Minibinder variants against the Gluconacetobacter tail fiber assembly protein

The target is the tail fiber assembly protein from Gluconacetobacter.

Target sequence: MNTHTHRHFFSASENVFLAAAMRERYTVAGSWPEDAVGVTDEVYTVFGGQPPAGQIRGIAADGSPCWVNAPVVQLSLVDQARSALTRAQQTVWAEFGALGDAVPAVWIAYQRALRAIADGTDTASTALPAAPGTEGAR

Starting binder sequence: SPSMNRFAEEVIIQLYYIQQEIEFSLGGRPYSDRLKKLLKKINILIPKFERNPGKYSQLELEFYLLQTKRAVREELAKQ

Folding the sequences together gives this model.
Amino acid sequence: MNTHTHRHFFSASENVFLAAAMRERYTVAGSWPEDAVGVTDEVYTVFGGQPPAGQIRGIAADGSPCWVNAPVVQLSLVDQARSALTRAQQTVWAEFGALGDAVPAVWIAYQRALRAIADGTDTASTALPAAPGTEGAR
Amino acid sequence: SPSMNRFAEEVIIQLYYIQQEIEFSLGGRPYSDRLKKLLKKINILIPKFERNPGKYSQLELEFYLLQTKRAVREELAKQ
Repeated sequence: MNTHTHRHFFSASENVFLAAAMRERYTVAGSWPEDAVGVTDEVYTVFGGQPPAGQIRGIAADGSPCWVNAPVVQLSLVDQARSALTRAQQTVWAEFGALGDAVPAVWIAYQRALRAIADGTDTASTALPAAPGTEGAR
Repeated sequence: SPSMNRFAEEVIIQLYYIQQEIEFSLGGRPYSDRLKKLLKKINILIPKFERNPGKYSQLELEFYLLQTKRAVREELAKQ
């Protein structure tokens, strides 16, 4: 008999919440973290939701979740370019490649500029180039 | 989509970062068969979450993200 049952678990090592109801799915996948500990519904409601602006979920010294300021280096221009390049590649495939259409020159130039920032070839830029589709494909 | 869950958007972004990390970690080396299957799965998950963002709870999205992160981490460690 369980004298205590948790609906939610938290793994400090993976920084994730896990549902008790999904435990079988994790077990089949072999991915239930060894350090998962039961937490209250209140802890899940606070720290399993959307972070406050400028913050991310971190790990307190005792292994519990907490809010911390987002790391500054996480938003470097290189990281921004890498993310934008991935989104651009998906857009180009969906809008042109999957339809058998030629990729417009503005999209080719955009991807090349992003790649140059992402791979460190362009060290002079201080902002990303504007995406063609965000403003009606200028 | 207009009904996209804010958390689902963050999970989709993390899935894109995993794809990018694979490319940079391999540095042009060929992908293993397992890694190709993982990339194909990511390419299925992203539009699945985009089309129906309200279908998946945060806990379900965290499950899919964790499985993907762990599987990629394990496979890259073999390279």

Every structure and binding effect described here is a computational prediction, not a measurement.

Trial 1. Under Lys55Glu, the predicted affinity of the binder stays about where it is. Binder position 55 lies in a loop, and neither side chain makes a lasting contact with the target, which may be why reversing the charge matters little. The pose does shift, separating binder Arg6 from target Gln50 and binder Glu60 from target Met22. The starting sequence remains the working design.

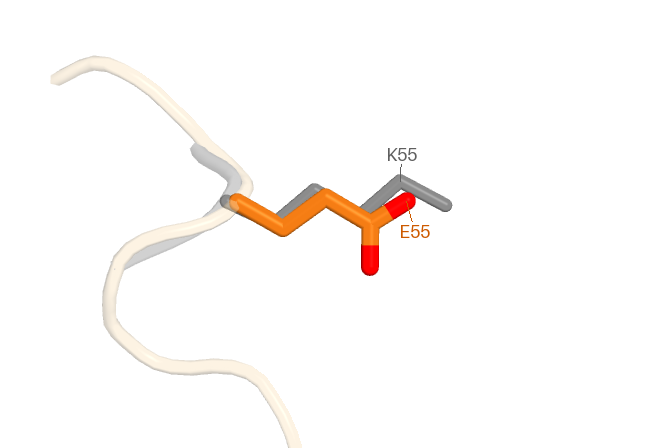
Lys55Glu, with the old binder laid onto the new pose, the old side chain gray and the new one orange; target residues, blue in other close-ups, are too distant to appear. Throughout, dashed lines are the polar contacts of just the one model drawn; a bond that most other predictions lack is treated as absent in the text.

Trial 2. If we introduce Leu66His+Arg70Lys, we see looser predicted binding. In helix 3 of the working design, Leu66 rests against target Glu14, Tyr26 and Pro33, while Arg70 forms a salt bridge with target Glu14 and touches Ser31. The variant cannot be placed reliably, so its contacts are unknown. A polar histidine may suit the tyrosine and proline rings less well than leucine, but this trial does not separate the mutations. Both are dropped.

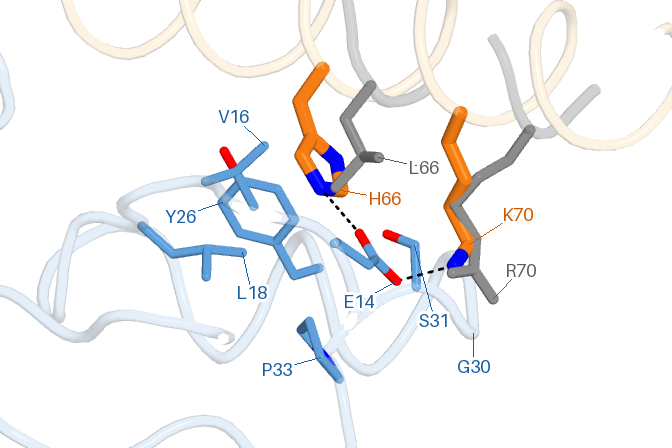
Leu66His+Arg70Lys, with target Glu14, Tyr26, Ser31 and Pro33.

Trial 3. The Arg6Lys variant is predicted to be a weaker binder than the working design. Arg6, in binder helix 1, lies against target Gln50, whereas the lysine variant has no dependable pose. Since the positive charge is preserved, arginine's longer reach or flat guanidinium group may be what counts. Arg6 stays.

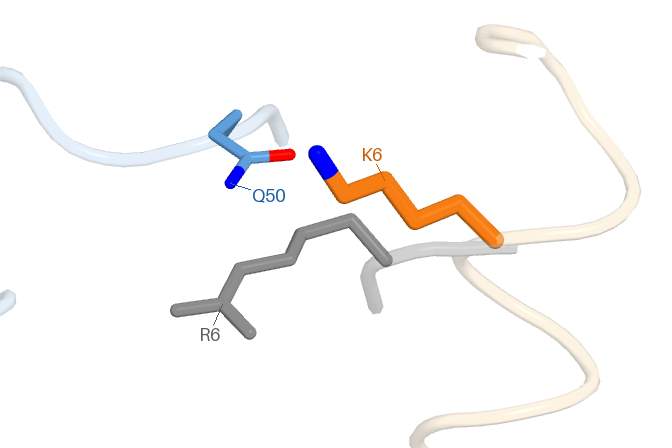
Arg6Lys, with target Gln50.

Trial 4. Against the target, the Glu62Met form is predicted to perform worse than the working design. Glu62, in binder helix 3, hydrogen-bonds to the backbone of target Phe17 and forms a salt bridge with target Arg57. The variant's placement is uncertain, but a neutral, hydrophobic methionine is unlikely to replace either interaction. Glu62 is retained.

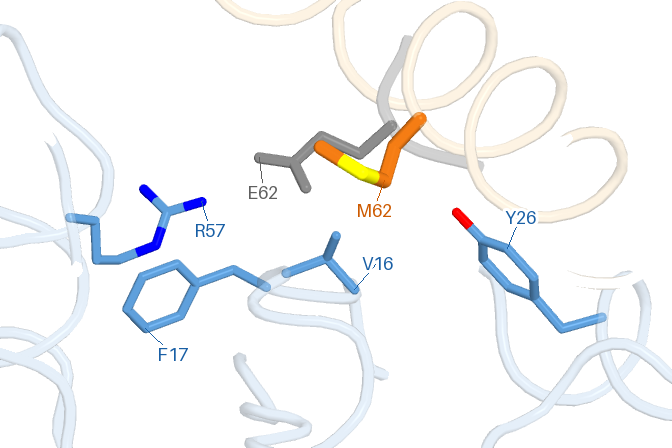
Glu62Met, with target Val16, Phe17, Tyr26 and Arg57.

Trial 5. Under Gln67Met, the computed affinity moves downward. Gln67, in binder helix 3, hydrogen-bonds to target Ser31. Methionine is similar in size but lacks the amide, so losing that bond is a plausible cause, although there is no trustworthy pose to confirm it. The working design keeps Gln67.

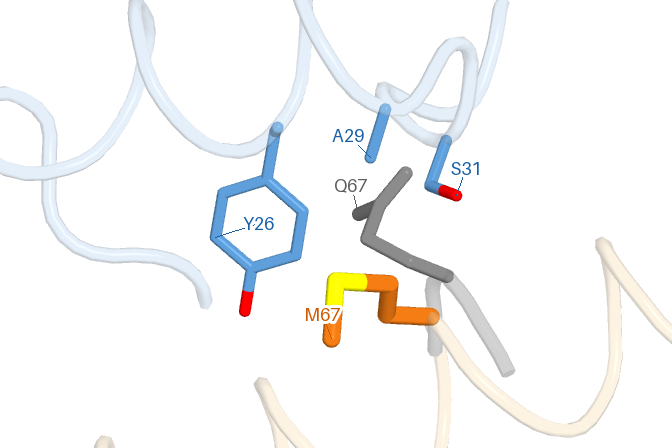
Gln67Met, with target Tyr26, Ala29 and Ser31.

Trial 6. If we introduce Gln58Lys, modelled binding loosens. Gln58, in binder helix 3, sits against target Gly48 and hydrogen-bonds to its backbone. Where the lysine variant sits is unclear, but a long, charged side chain may fit poorly so close to the target's main chain. The mutation is set aside.

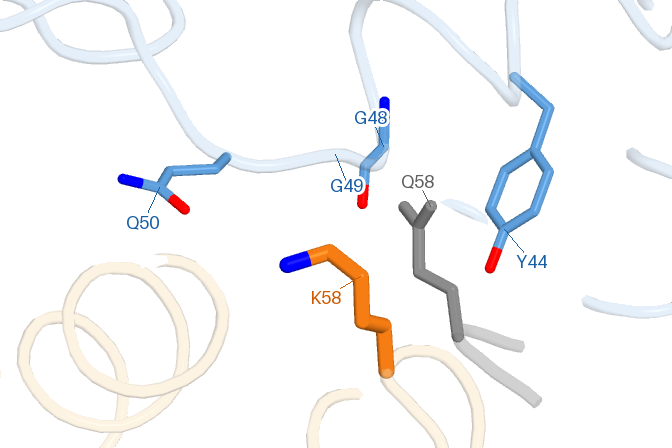
Gln58Lys, with target Tyr44, Gly48, Gly49 and Gln50.

Trial 7. The Gln19Lys+Gln58Asn variant is predicted to be a far stronger binder than the working design. In binder helix 1, Gln19 only grazes target Thr86 and Gln90, whereas Lys19 forms a salt bridge with target Asp79, despite the nearby positive charge of target Arg82. The shorter Asn58 keeps the hydrogen bond to the backbone of target Gly48. The pose shifts, bringing binder Tyr16 against target Leu75 and Asp79, and binder Tyr17 against target Val73. Closer engagement of helix 1 may explain the gain, though neither mutation can be credited alone. Both enter the working design.

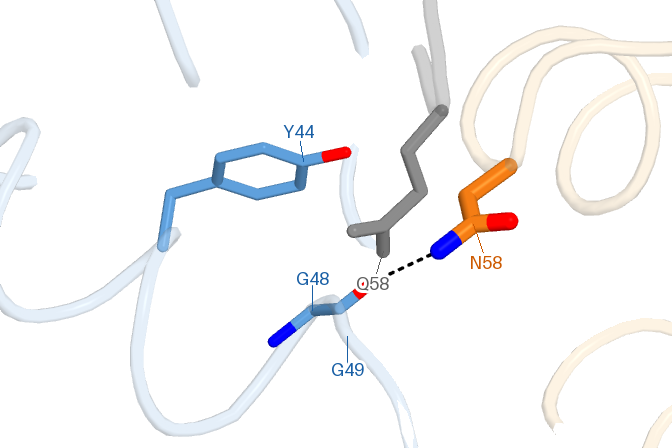
Gln58Asn, with target Tyr44, Gly48 and Gly49.

Trial 8. Against the target, the Glu10Asn+Glu62Ser form is computed to perform far worse than the working design. Glu10, in binder helix 1, packs against target Ile56, which Asn10 hardly reaches. Binder Glu62 lies against target Val16 and Phe17 and pairs with Arg57, while the short, neutral Ser62 only brushes Phe17 and Tyr26. Binder Tyr17 also leaves target Val73, and new salt bridges from binder Lys69 to target Glu14 and binder Arg70 to target Glu34 do not compensate. Given trial 4, the missing carboxylate at position 62 probably contributes. Neither mutation is kept.

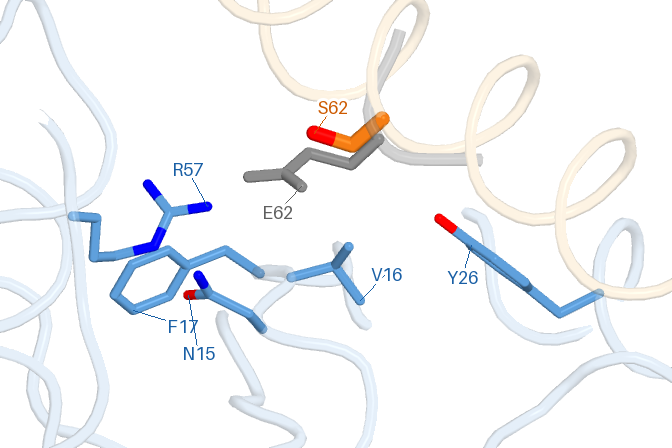
Glu62Ser, with target Val16, Phe17, Tyr26 and Arg57.

Trial 9. Under Tyr17Trp+Glu50His, the predicted affinity hardly moves. Binder Tyr17 rests on target Pro71 and Val73, but the bulkier tryptophan finds no stable contact. In binder helix 2, Glu50 hydrogen-bonds to target Ser83 and Thr86; His50 loses those bonds, stays against Thr86 and bonds to target Gln90 through its own backbone. New hydrogen bonds from binder Glu10 to the backbone of target Arg57 and from binder Asn43 to target Arg82 may offset the losses. The working design is unchanged.

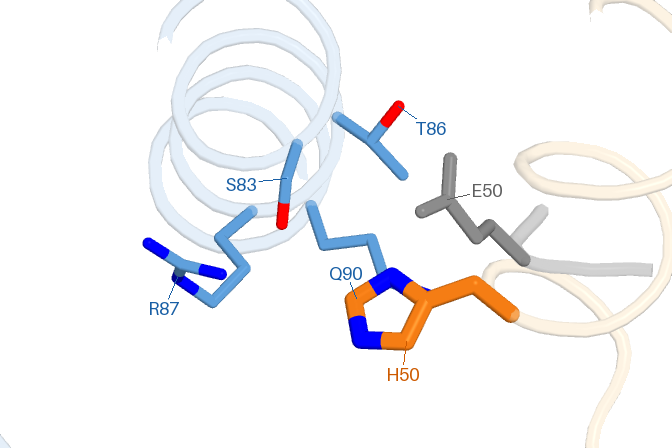
Glu50His, with target Ser83, Thr86, Arg87 and Gln90.

Trial 10. If we introduce Tyr17Phe+Arg73Ile, looser binding is predicted. Binder Phe17 keeps contact with target Val73 but not Pro71. In binder helix 3, Arg73 forms a salt bridge with target Glu14, while Ile73 has no lasting partner. Binder Lys69 now pairs with Glu14, and binder Gln67 loses its hydrogen bond to target Ser31. These losses may add up, but each mutation's share is unknown. Both are dropped.

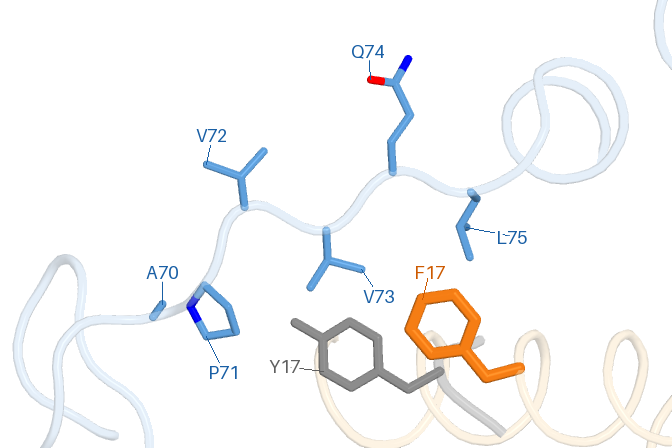
Tyr17Phe, with target Pro71, Val73 and their neighbours.

Trial 11. The Tyr17Met+Arg73Pro variant is about the same as the working design in predicted binding. Binder Met17 touches target Val73 but not Pro71, Pro73 gives up the salt bridge to target Glu14, and binder Glu50 no longer packs against target Thr86. That salt bridge therefore seems dispensable. The contacts do not explain why this pair fares better than the previous one, especially as proline tends to disrupt helices. Neither mutation is adopted.

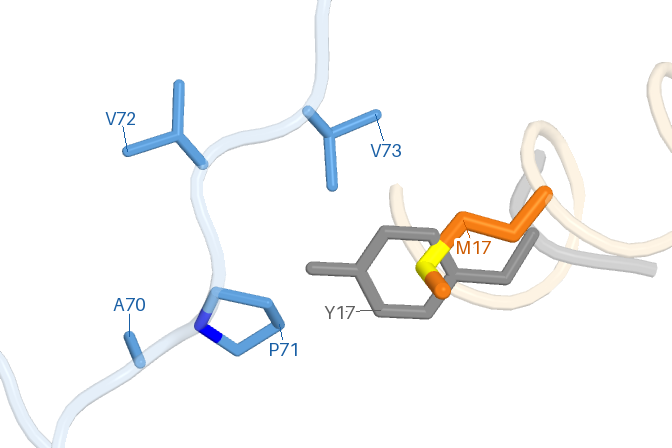
Tyr17Met, with target Ala70, Pro71, Val72 and Val73.

Trial 12. Against the target, the Asn58Ile+Arg73Lys form is predicted to perform much worse than the working design. Binder Ile58 lies against target Gly48 and Gly49, but its side chain cannot make asparagine's hydrogen bond to the Gly48 backbone. Binder Lys73 does not hold the salt bridge to target Glu14, although binder Asn43 gains a hydrogen bond to target Arg82. Since trial 11 tolerates losing that bridge, position 58 is the likelier cause, though it is not isolated here. Both mutations are discarded.

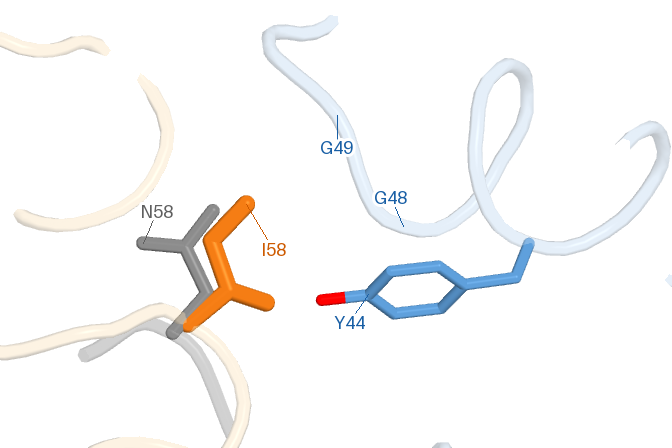
Asn58Ile, with target Tyr44, Gly48 and Gly49.

Trial 13. Under Met4Tyr, the computed affinity holds roughly steady. Position 4 is in a binder loop, where methionine and tyrosine alike only skim target Gln50, so the aromatic ring apparently finds little surface to cover. Met4 stays.

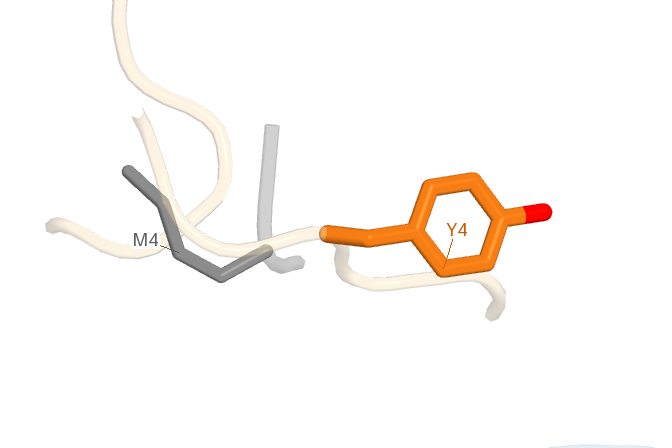
Met4Tyr, with no target residue near enough to draw.

Trial 14. If we introduce Glu10Ser, we see tighter predicted binding. Binder Ser10 sits against target Ile56, as the glutamate does. Elsewhere, binder Arg6 gains contact with target Pro51, binder Tyr16 reaches target Val73, and binder Asn43 hydrogen-bonds to target Arg82. A very small side chain beside the hydrophobic Ile56 may let helix 1 settle better. Whether removing the charge is enough is unknown, because the neutral Asn10 of trial 8 comes with another mutation. Ser10 joins the working design.

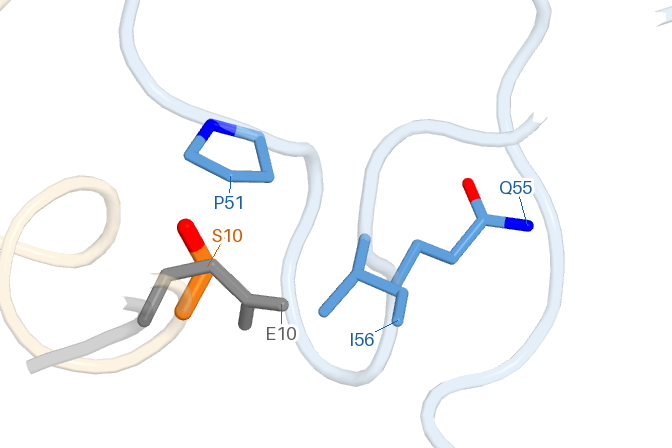
Glu10Ser, with target Pro51, Gln55 and Ile56.

Trial 15. The Pro47Glu variant is predicted to be a stronger binder than the working design. Pro47, in binder helix 2, makes only glancing contact with target Thr86, and Glu47 is just as marginal against target Thr86 and Gln89, so the contacts do not explain the gain. Replacing proline restores a backbone NH and may steady the helix. Glu47 is carried forward.

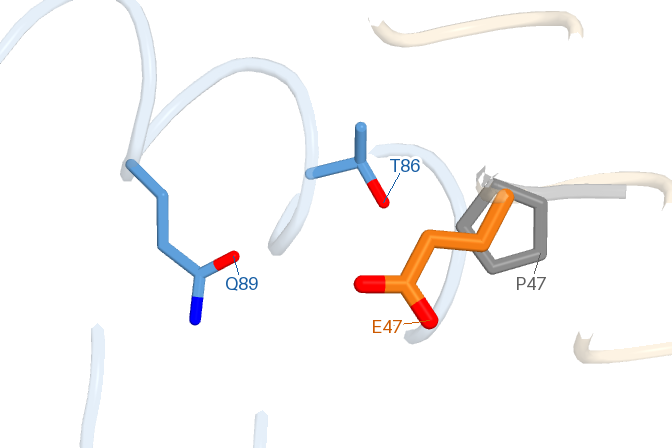
Pro47Glu, with target Thr86 and Gln89.

Trial 16. Against the target, the Arg70Lys form is predicted to perform on a par with the working design. Binder Arg70 here touches target Ser31 and hydrogen-bonds to the backbone of Gly30. Lys70 keeps only the Ser31 contact, while binder Phe63 gains contact with target Ala29. This tolerance suggests that Leu66His drives the loss in trial 2, although the surrounding sequence and pose differ. Arg70 stays.

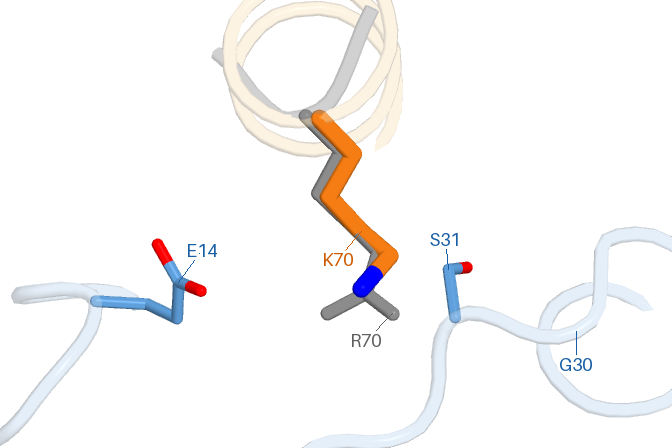
Arg70Lys, with target Glu14, Gly30 and Ser31.

The best design overall is that of trial 15. It carries Glu10Ser+Gln19Lys+Pro47Glu+Gln58Asn, has a confidently modelled interface, and is predicted to bind far better than the start.

Final sequence: SPSMNRFAESVIIQLYYIKQEIEFSLGGRPYSDRLKKLLKKINILIEKFERNPGKYSNLELEFYLLQTKRAVREELAKQ

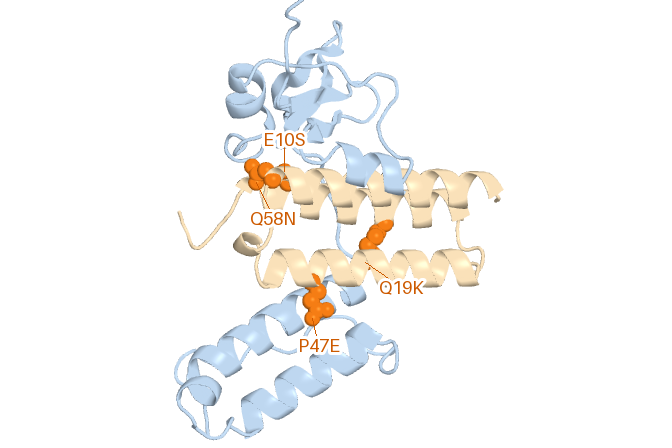
The final complex, with the target pale blue, the binder pale orange and the side chains that differ from the start as orange spheres.

The predictions favor a hydrophobic face on binder helix 3, where Leu59, Phe63 and Leu66 cover a target patch that includes Phe17, Leu18, Met22, Tyr26, Pro33 and Tyr44. Around it they favor specific polar groups: a carboxylate at binder position 62 for target Arg57, an amide at 58 for the Gly48 backbone, and glutamine at 67 for Ser31.

On binder helix 1, they favor arginine at 6 against target Gln50 and Pro51, a small serine at 10 against Ile56, and lysine at 19 facing Asp79, the last tested only together with binder Asn58. Binder Ile13, Tyr16 and Tyr17 cover target Pro71, Val73 and Leu75. Helix 2 meets target Arg82, Ser83 and Gln89 through the polar Asn43, Glu50 and Arg51, and does better with glutamate than proline at 47.

Binder positions 4, 55 and 70 tolerate the single mutations tried. The predictions argue against losing the carboxylate at 62, replacing the amides at 58 or 67 with charged or hydrophobic groups like those tried, using lysine at 6 and, less certainly, placing histidine at 66.